The target is the transcobalamin-like C-terminal domain-containing protein from Paramuricea clavata, possibly shown here as a single domain. Transcobalamins are known as carriers of vitamin B12. No laboratory binding measurement stands behind anything below: structures and effects alike are computed.

Target sequence: MVAVSTISVSVELVFANYTNANFIPAMTLSVSEGTKAFEILEMASQQNPCYRFQFQTFSIGRFITRICCLEQDPSADFYWLLYKNGQLSHLGVDVLTPANGDTITFKYQNV

The starting design is a minibinder of 76 residues, modelled as four helices joined by loops. Its two ends are rich in charged residues, while helix 3 carries a long hydrophobic run. How it sits on the target is uncertain, because the modelling does not settle on a placement it can trust. No starting contact can therefore be read with confidence. The starting design is the first parent, and each candidate is compared with the parent of the moment.

Starting design: NKEEEKEKKEFIARLNKLFDFVEKNAPPEYAPEIRFLKALFKLAKTAENWKDVFISIFAFLLLLLTKDQLKEFLKQ

Computed backbone of the complex, before any changes:
Amino acid sequence: MVAVSTISVSVELVFANYTNANFIPAMTLSVSEGTKAFEILEMASQQNPCYRFQFQTFSIGRFITRICCLEQDPSADFYWLLYKNGQLSHLGVDVLTPANGDTITFKYQNV
Amino acid sequence: NKEEEKEKKEFIARLNKLFDFVEKNAPPEYAPEIRFLKALFKLAKTAENWKDVFISIFAFLLLLLTKDQLKEFLKQ
């Protein structure tokens, strides 16, 4: 039996430029060490329907296009952006590997 | 920091040239990727880790070019 090394990672959704408080609570997940941000969002979606999402596959990686009820709107420059511990990620969802205690944030924002 | 701001301005100029080149030369099916990278570029200009993000954007844009297009860009 293979021992599983697990870490605690939080995932949250932020809706920039909305006056209302975020209605969707953050989730804390127990995941295997090495789990990518995409897989963490998948796990969240399996536990909470408000984290259901859509994505497009590009040559450079997968790109989240919708979470819950909010579709990206490129004509208005609204996108889902990935942050780790409050810092904009330079790594996409297929590469970013959070550490124990990290929070990843999917932020819907006008850019 | 004046030295950092100068470096950032120069990197922005280089990225603008690469974006212009890619937009003119890449196949139209890459337009959504390019548009996203432009949005990321705008956001990164004010990020603490702007340099890491700019390097990533630069690398991704180069990956959208063919070998011949890359050679043409590098001649500029």
């Amino acid at each position: 039996m293979v021992a599983v090394s697990t870490i605690s990672v939080s995932v949250e959704l932020v809706f920039a430029n909305y006056t209302n408080a975020n209605f969707i609570p953050a989730m804390t997940l127990s995941v295997s060490e090495g789990t990518k941000a995409f897989e963490i969002l998948e796990m969240a979606s399996q536990q909470n329907p408000c984290y259901r999402f859509q994505f497009q596959t590009f040559s450079i990686g997968r790109f989240i296009t919708r979470i819950c009820c909010l579709e990206q709107d490129p004509s208005a420059d609204f996108y889902w952006l990935l942050y780790k511990n409050g810092q904009l990620s330079h790594l996409g969802v297929d590469v970013l590997t959070p550490a124990n205690g990290d929070t990843i944030t999917f932020k819907y924002q006008n850019v | 920091n004046k030295e950092e701001e100068k470096e950032k301005k120069e990197f922005i100029a280089r990225l603008n040239k690469l974006f212009d080149f890619v937009e003119k030369n890449a196949p139209p099916e890459y337009a959504p990727e390019i548009r996203f990278l432009k949005a990321l570029f705008k956001l990164a200009k004010t990020a603490e880790n702007w340099k890491d993000v700019f390097i990533s954007i630069f690398a991704f844009l180069l990956l959208l070019l063919t070998k011949d297009q890359l050679k043409e860009f590098l001649k500029q």

## Candidate 1: Y30I, F36L, N49A

What happens when helix 2 of the binder swaps two aromatic side chains for aliphatic ones, Y30I and F36L, and the loop after it loses an amide through N49A?

Prediction: the three replacements together are predicted to impair binding, so the parent stays. Neither the parent nor the candidate has a trustworthy placement, so no contact can explain the result, and the three effects cannot be separated.

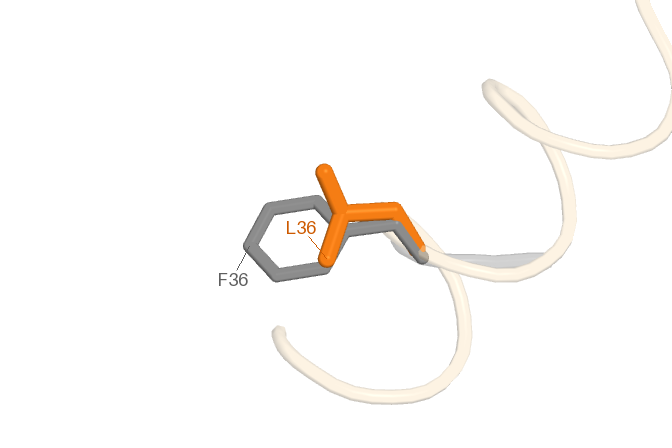
F36L, with the old side chain in gray and the new one in orange, the old binder being laid onto the new pose; no target residue, which would be blue, is close enough to be drawn. The close-ups each come from a single predicted structure, whose polar contacts are dashed; the text follows the consensus of the predictions, so the two can differ.

## Candidate 2: E33W, A39L

Both replacements are in the binder's helix 2. E33W trades a negative charge for a large aromatic ring, and A39L enlarges a small side chain. Does more hydrophobic surface help?

Prediction: this candidate ranks lower than the parent, which is kept. The placement is still unreliable before and after, so the contacts offer no reason. All that can be said is that added hydrophobic bulk at these two positions, taken together, is not rewarded.

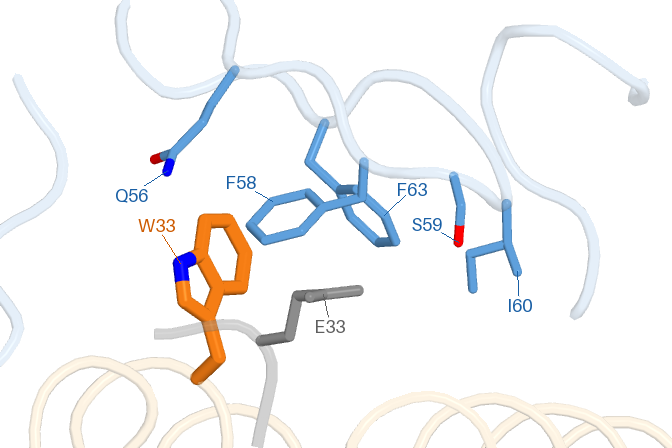
E33W, drawn with the target's Q56, F58, S59, I60 and F63.

## Candidate 3: E33Q, L40G, N49H

Here E33Q removes a charge but keeps a polar side chain of similar size, L40G strips a helix 2 side chain away, and N49H puts a ring in the loop. How does the trio compare with the parent?

Prediction: it is expected to be a weaker binder, and the parent remains the starting design. Again there is no dependable pose to read. Glycine tends to loosen helices, which may contribute, but that is only an inference, and the other two replacements could matter as much.

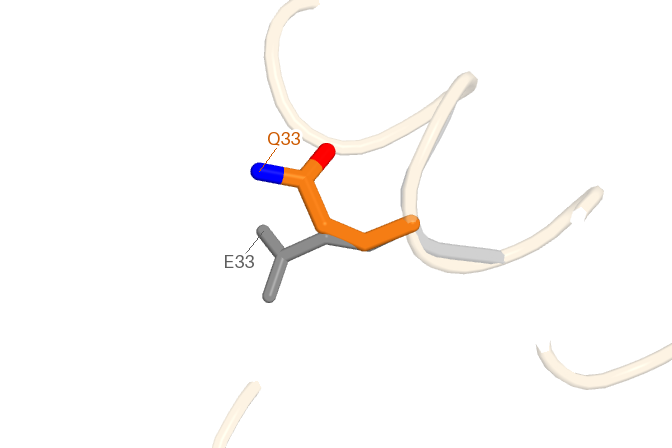
E33Q, with the old binder laid onto the new pose; no target residue is close enough to be drawn.

## Candidate 4: Y30H, F60N

Two aromatic residues of the binder become more polar: Y30H in helix 2 and F60N in helix 3. Is that a gain or a loss?

Prediction: binding is predicted to improve, and this candidate becomes the parent. A confident placement now appears, in which N60 packs against the target's I60 and H30 comes only marginally close to the target's S59. With no readable pose beforehand, the contacts cannot show what was gained, nor which replacement deserves the credit.

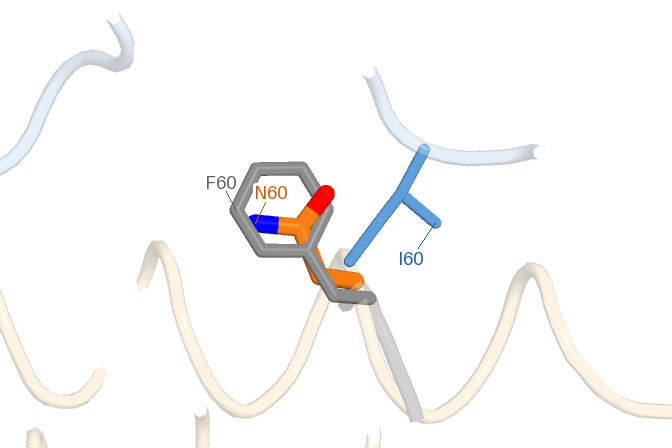
F60N, drawn with the target's I60.

## Candidate 5: E29K

A single replacement near the start of helix 2, E29K, reverses a charge on the binder. Does the target notice?

Prediction: predicted binding is essentially unchanged, and the parent is retained. Neither E29 nor K29 holds a lasting contact with the target, which fits the flat result: a charge with no steady partner has little to gain or lose here.

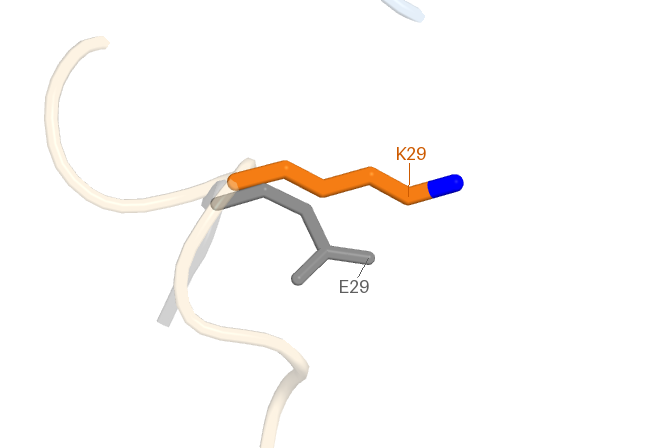
E29K, with no target residue close enough to be drawn.

## Candidate 6: K42G, D52S

K42G removes a long, positively charged side chain from helix 2, and D52S replaces an acid in helix 3 with a small neutral residue. Can the binder spare them?

Prediction: this candidate ranks far lower, and the parent stays. In the parent, K42 packs against the target's V111 and hydrogen-bonds to its backbone, while D52 packs against the target's H90. In the candidate the confident pose is lost altogether. Glycine has no side chain to replace what lysine offers, a likely part of the cause, though D52S may share it.

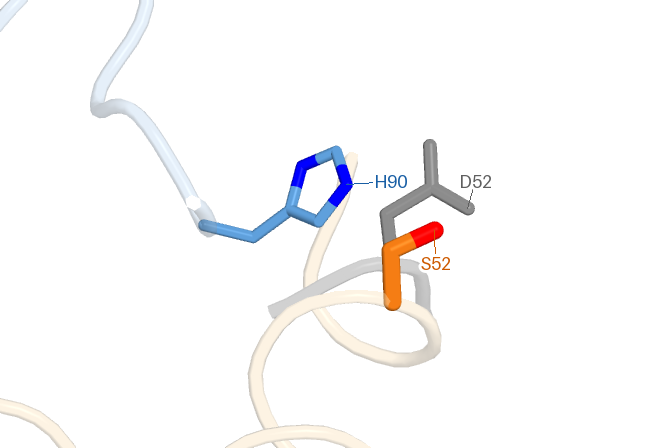
D52S, drawn with the target's H90.

## Candidate 7: E33D, V53A

Both replacements shorten a side chain while keeping its general character: E33D in helix 2 remains acidic, and V53A in helix 3 remains nonpolar. Is character enough?

Prediction: the pair is predicted to impair binding severely, and the parent is kept. There, E33 packs against the target's F58 and I60 and hydrogen-bonds to S59 and to the backbone of S59 and I60, while V53 packs against the target's L88 and H90. The candidate has no reliable placement. Lost reach is a plausible reason at both positions, but the pair cannot be divided.

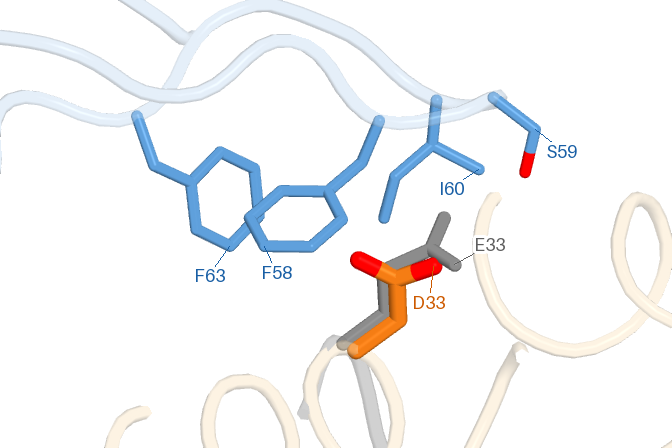
E33D, with the candidate laid onto the parent's pose and the target's F58, S59, I60 and F63 drawn.

## Candidate 8: E23T, L40Y, L43A

E23T removes a charge from helix 1. In helix 2, L40Y brings in an aromatic ring with a hydroxyl, and L43A trims a large side chain. What does the combination do?

Prediction: it is expected to be a stronger binder and becomes the new parent. Where L40 packed only against the target's L88, Y40 packs against F63, L81 and L88 and hydrogen-bonds to the backbone of L82. A43 keeps only light contact where L43 had packed against L81 and L88. Nearby, F36 gains packing with the target's F58 and Q72, and K42 forms a salt bridge with D77, but E33 gives up its hydrogen bonds. Tyrosine's mix of ring and hydroxyl plausibly helps; the credit still belongs to the set.

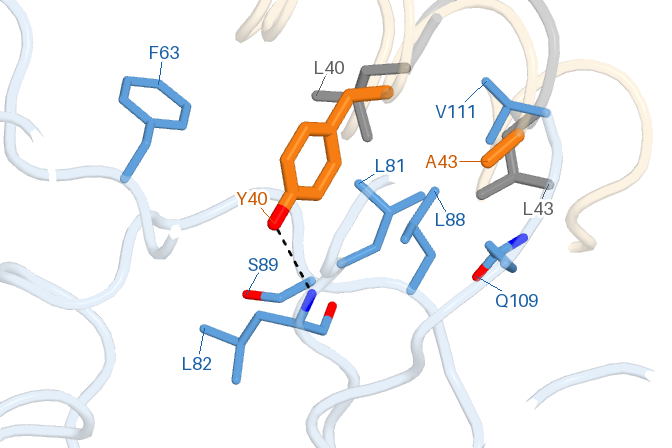
L40Y and L43A, drawn with the target's F63, L81, L82, L88, S89, Q109 and V111.

## Candidate 9: R35Y, K42R, D52A

In helix 2, R35Y exchanges a charge for a ring and K42R keeps the positive charge. In helix 3, D52A removes an acid. Does preserving the charge at 42 protect the design?

Prediction: no, predicted binding is greatly reduced, and the parent is unchanged. Yet R42 keeps both the salt bridge to the target's D77 and the packing on V111, and A52 still packs against H90. Residue 35 touches the target only lightly either way, while Y40 loses its packing on F63. These modest shifts do not account for so large a drop.

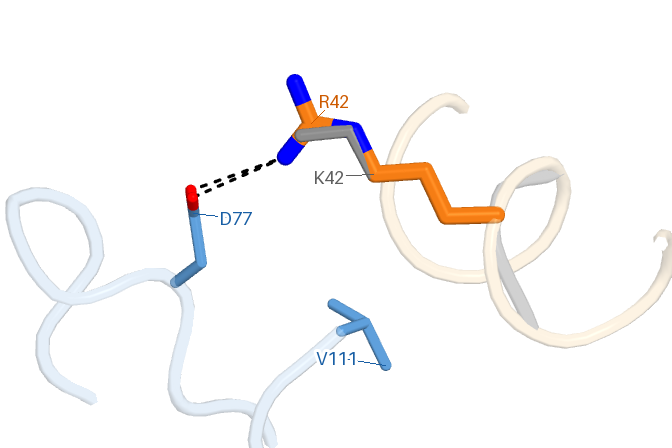
K42R, drawn with the target's D77 and V111.

## Candidate 10: Y40F, N60M

Y40F removes just a hydroxyl from helix 2, and N60M makes a helix 3 side chain nonpolar. Is the ring at 40 sufficient by itself?

Prediction: this candidate ranks lower, so the parent carries on. F40 packs only against the target's L88, without the former packing on F63 and L81 or the hydrogen bond to the backbone of L82. M60 still packs against I60. F36 trades F58 and Q72 for L81, and E33 gains a hydrogen bond to S59. The missing hydroxyl explains the lost bond at 40 and may underlie the decline, although N60M came with it.

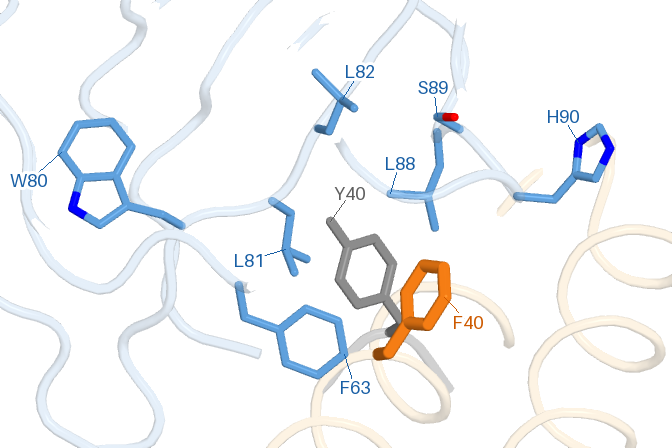
Y40F, drawn with the target's F63, W80, L81, L82, L88, S89 and H90.

## Candidate 11: E33L, A39Y

E33L turns an acidic position in helix 2 hydrophobic, and A39Y places a large ring where a methyl group was. How does the parent's helix 2 take this?

Prediction: the candidate is expected to be a much weaker binder and is not carried forward. In the parent, E33 packs against the target's F58 and I60, and A39 against Y79. With both replaced, the model no longer finds a confident pose. The added bulk at 39 may be hard to fit, but E33L could be equally responsible.

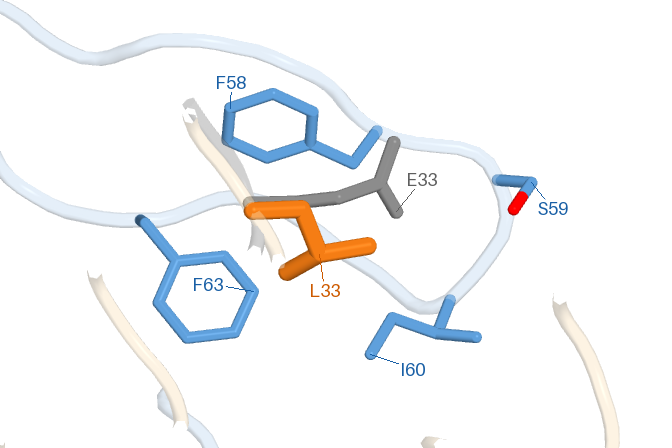
E33L, drawn with the target's F58, S59, I60 and F63.

## Candidate 12: E33K, Y40H, D52R

E33K and D52R each reverse a negative charge, in helices 2 and 3, and Y40H exchanges one polar ring for a smaller one. Can these positions tolerate the switch?

Prediction: predicted binding falls sharply, and the parent stays. K33 keeps the packing on the target's F58 and I60 and adds F63; R52 still packs against H90. H40, however, retains only L88 and hydrogen-bonds to the backbone of S89 instead of L82. F36 also loses F58, Q72 and Y79, gaining L81. The smaller ring at 40 may cover less of the target, but the charge reversals are not excluded as causes.

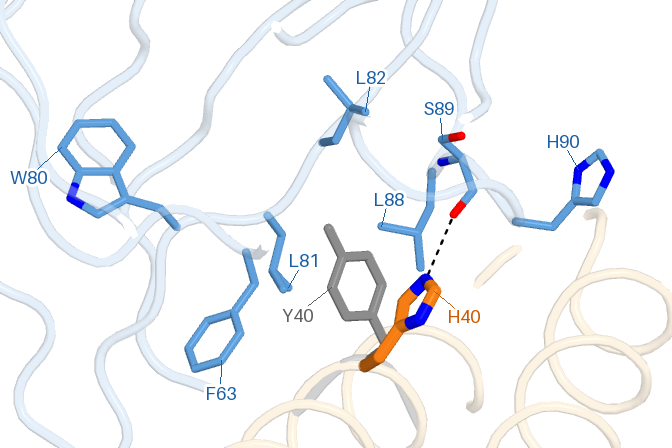
Y40H, drawn with the target's F63, W80, L81, L82, L88, S89 and H90.

## Candidate 13: A47S, L63K

A47S adds a hydroxyl in the loop between helices 2 and 3, and L63K puts a charge into the hydrophobic run of helix 3. Does the polarity cost anything?

Prediction: binding is predicted to improve, and this candidate becomes the parent. K63 packs against the target's I60 just as L63 did, and S47 gains a faint contact with L88. Lysine's long carbon chain can plausibly keep the nonpolar contact despite its charge. Which replacement brings the gain is unresolved.

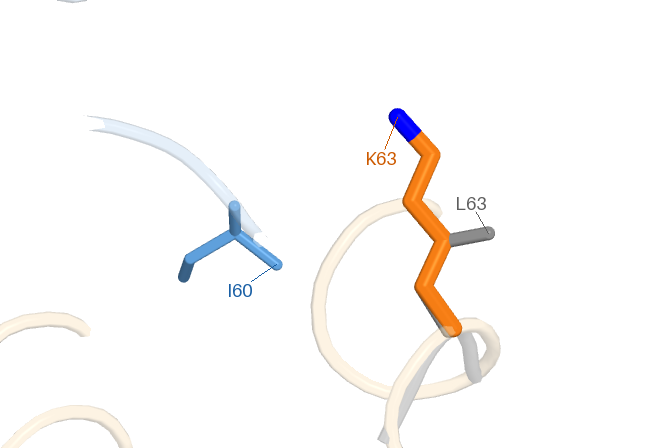
L63K, drawn with the target's I60.

## Candidate 14: K38M, L70A

K38M exchanges a charged side chain in helix 2 for a nonpolar one, and L70A trims a leucine in helix 4. What follows?

Prediction: this candidate ranks higher and is the new parent. Neither position has a steady contact with the target, before or after, so the interface does not explain the gain.

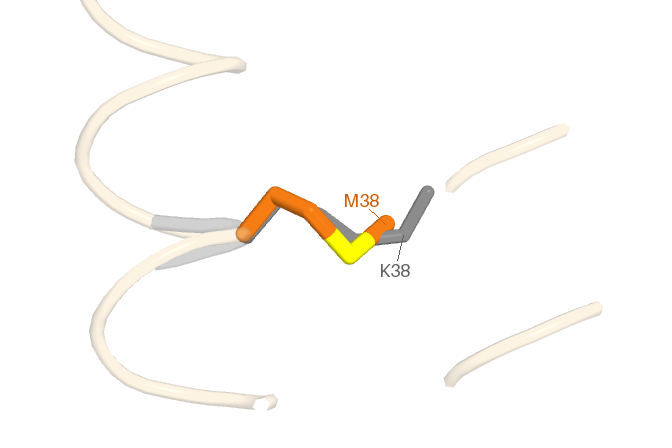
K38M, with no target residue close enough to be drawn.

## Candidate 15: P32Y, D52Y

Two tyrosines arrive at once: P32Y near the start of helix 2 and D52Y in helix 3. Do larger aromatic surfaces pay off?

Prediction: they are predicted to impair binding badly, and the parent is kept. Y32 still packs against the target's F58 and Y52 against H90, while E33 even gains hydrogen bonds to the backbone of S59 and I60. The contacts alone would not forecast this loss. Bulk that fits poorly is one possible reason.

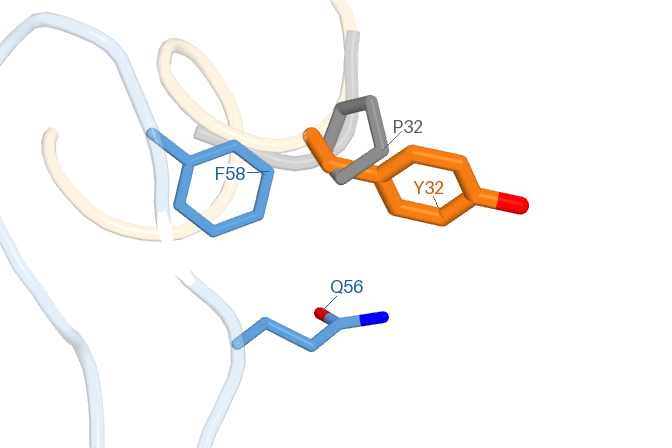
P32Y, drawn with the target's Q56 and F58.

## Candidate 16: D20A

One replacement in helix 1, D20A, removes a negative charge. Does it matter?

Prediction: yes, the candidate is expected to be a stronger binder and becomes the parent. As the only replacement, D20A earns the whole predicted gain. Neither side chain holds a steady contact with the target, so the reason is not visible at the interface.

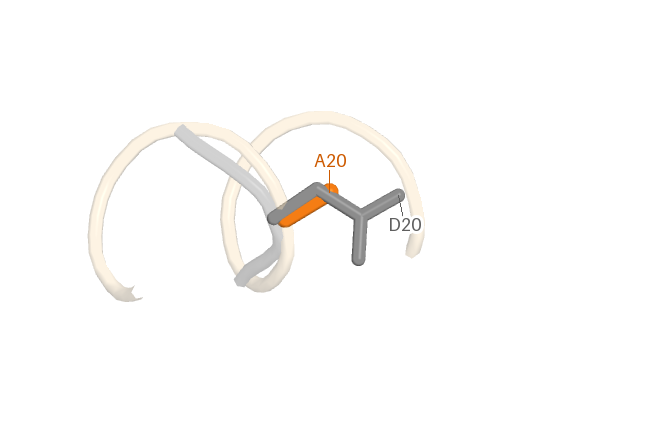
D20A, with no target residue close enough to be drawn.

## Candidate 17: A43W, N49V

A43W places a very large ring in helix 2, and N49V makes a polar loop residue nonpolar. How do they fare?

Prediction: this candidate ranks far lower, leaving the parent in place. In the parent, A43 packs against the target's L88, and N49 hydrogen-bonds to the backbone of that same residue. The confident pose disappears in the candidate. Valine's side chain cannot form the hydrogen bond that asparagine made, a probable contributor alongside the bulk at 43.

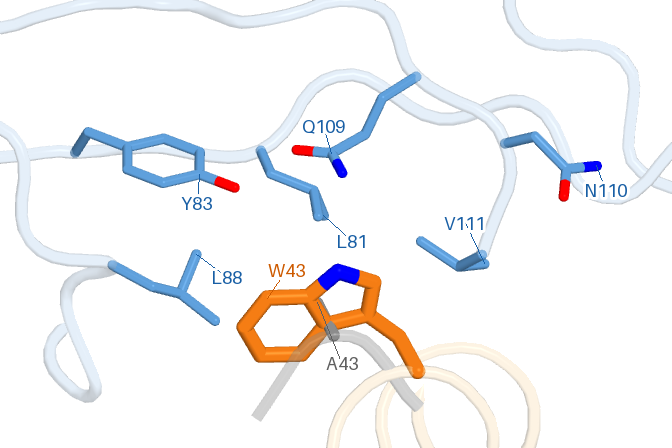
A43W, drawn with the target's L81, Y83, L88, Q109, N110 and V111.

## Candidate 18: A43E, N49F

A43E introduces a longer, charged side chain, and N49F an aromatic one. Could new contacts make up for old ones?

Prediction: apparently not; predicted binding is much reduced and the parent remains. E43 packs against the target's L81 and L88 and hydrogen-bonds to Y83 and Q109. F49 packs against Q87 but loses the bond to the backbone of L88, and Y40 no longer packs on F63. Phenylalanine's nonpolar side chain cannot restore that bond, which may outweigh the gains.

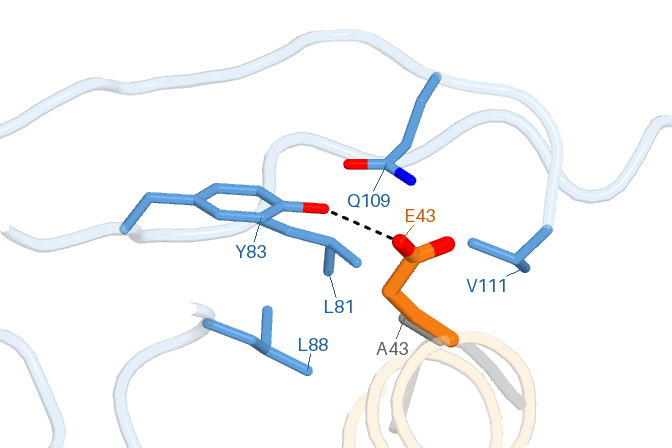
A43E, drawn with the target's L81, Y83, L88, Q109 and V111.

## Candidate 19: K42A, E48K

K42A shortens and neutralizes a helix 2 side chain, and E48K reverses a charge in the following loop. What is the effect?

Prediction: the pair is expected to make a far weaker binder, so the parent is unchanged. A42 still packs against the target's V111, but the salt bridge to D77 is gone, since alanine carries no charge. Residue 48 only grazes Q87 in both versions. The lost salt bridge is the clearest candidate for a cause, with E48K not ruled out.

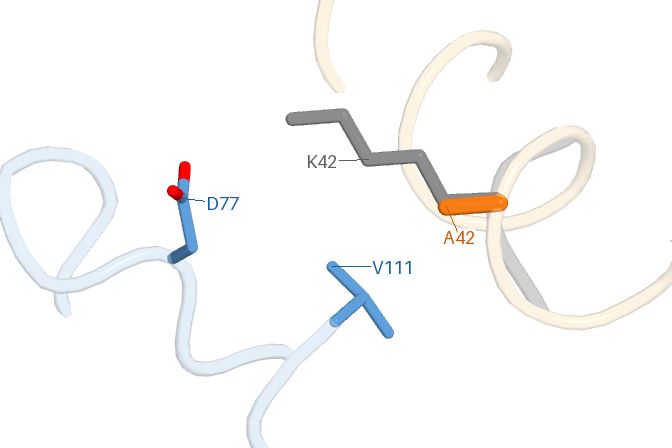
K42A, drawn with the target's D77 and V111.

## The overall best

The last parent, created by D20A, is the overall best. It is predicted to bind far better than the starting design, and its modelled interface is confident.

Final design: NKEEEKEKKEFIARLNKLFAFVTKNAPPEHAPEIRFLMAYFKAAKTSENWKDVFISIFANLLKLLTKDQAKEFLKQ

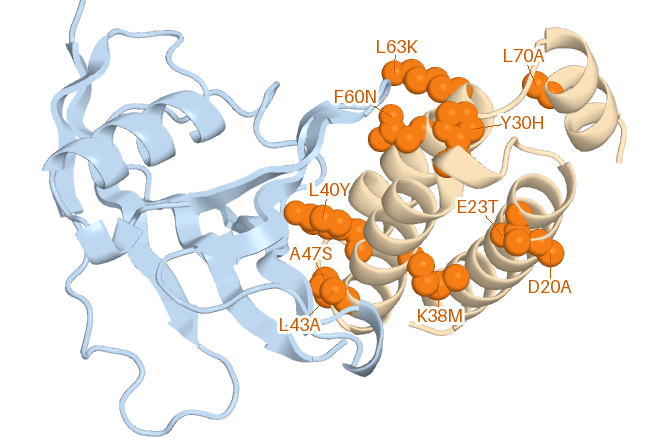
The whole final complex, with the target in pale blue, the binder in pale orange, and the side chains that differ from the start shown as orange spheres.

## What this target wants from a binder

The predictions favor a binder that lays helices 2 and 3 across a largely nonpolar surface and adds a few well-placed polar contacts. In helix 2, F36 covers the target's F58, F63, Q72 and Y79, with P32 and L37 adding packing on F58 and I60. Position 40 favors tyrosine: glycine, phenylalanine and histidine all appear in lower-ranked candidates, though never alone. Position 42 favors lysine, which reaches D77 and V111. Even arginine, which keeps both contacts, sits in a much weaker set.

Position 33 favors glutamate; tryptophan, glutamine, aspartate, leucine and lysine all accompany losses. Small residues suit 39 and 43, where every larger replacement tried on a parent with alanine there comes with a decline. In the loop, N49 is best left alone for its hydrogen bond to the backbone of L88.

In helix 3, V53 packs against L88 and H90, and S56 packs against H90 and hydrogen-bonds to its backbone. Aspartate is favored at 52, since serine, alanine, arginine and tyrosine all occur in far weaker sets. N60 and K63 show that polar side chains can still pack against I60.

What to avoid is bulk at the small positions, loss of the polar groups at 33, 40, 42 and 49, and trust in contact alone: several candidates keep most of their contacts and still rank far lower. Away from the interface, D20A is favored on its own evidence, while E29K makes no real difference. Most other lessons rest on combined replacements and remain tentative until each is tested singly.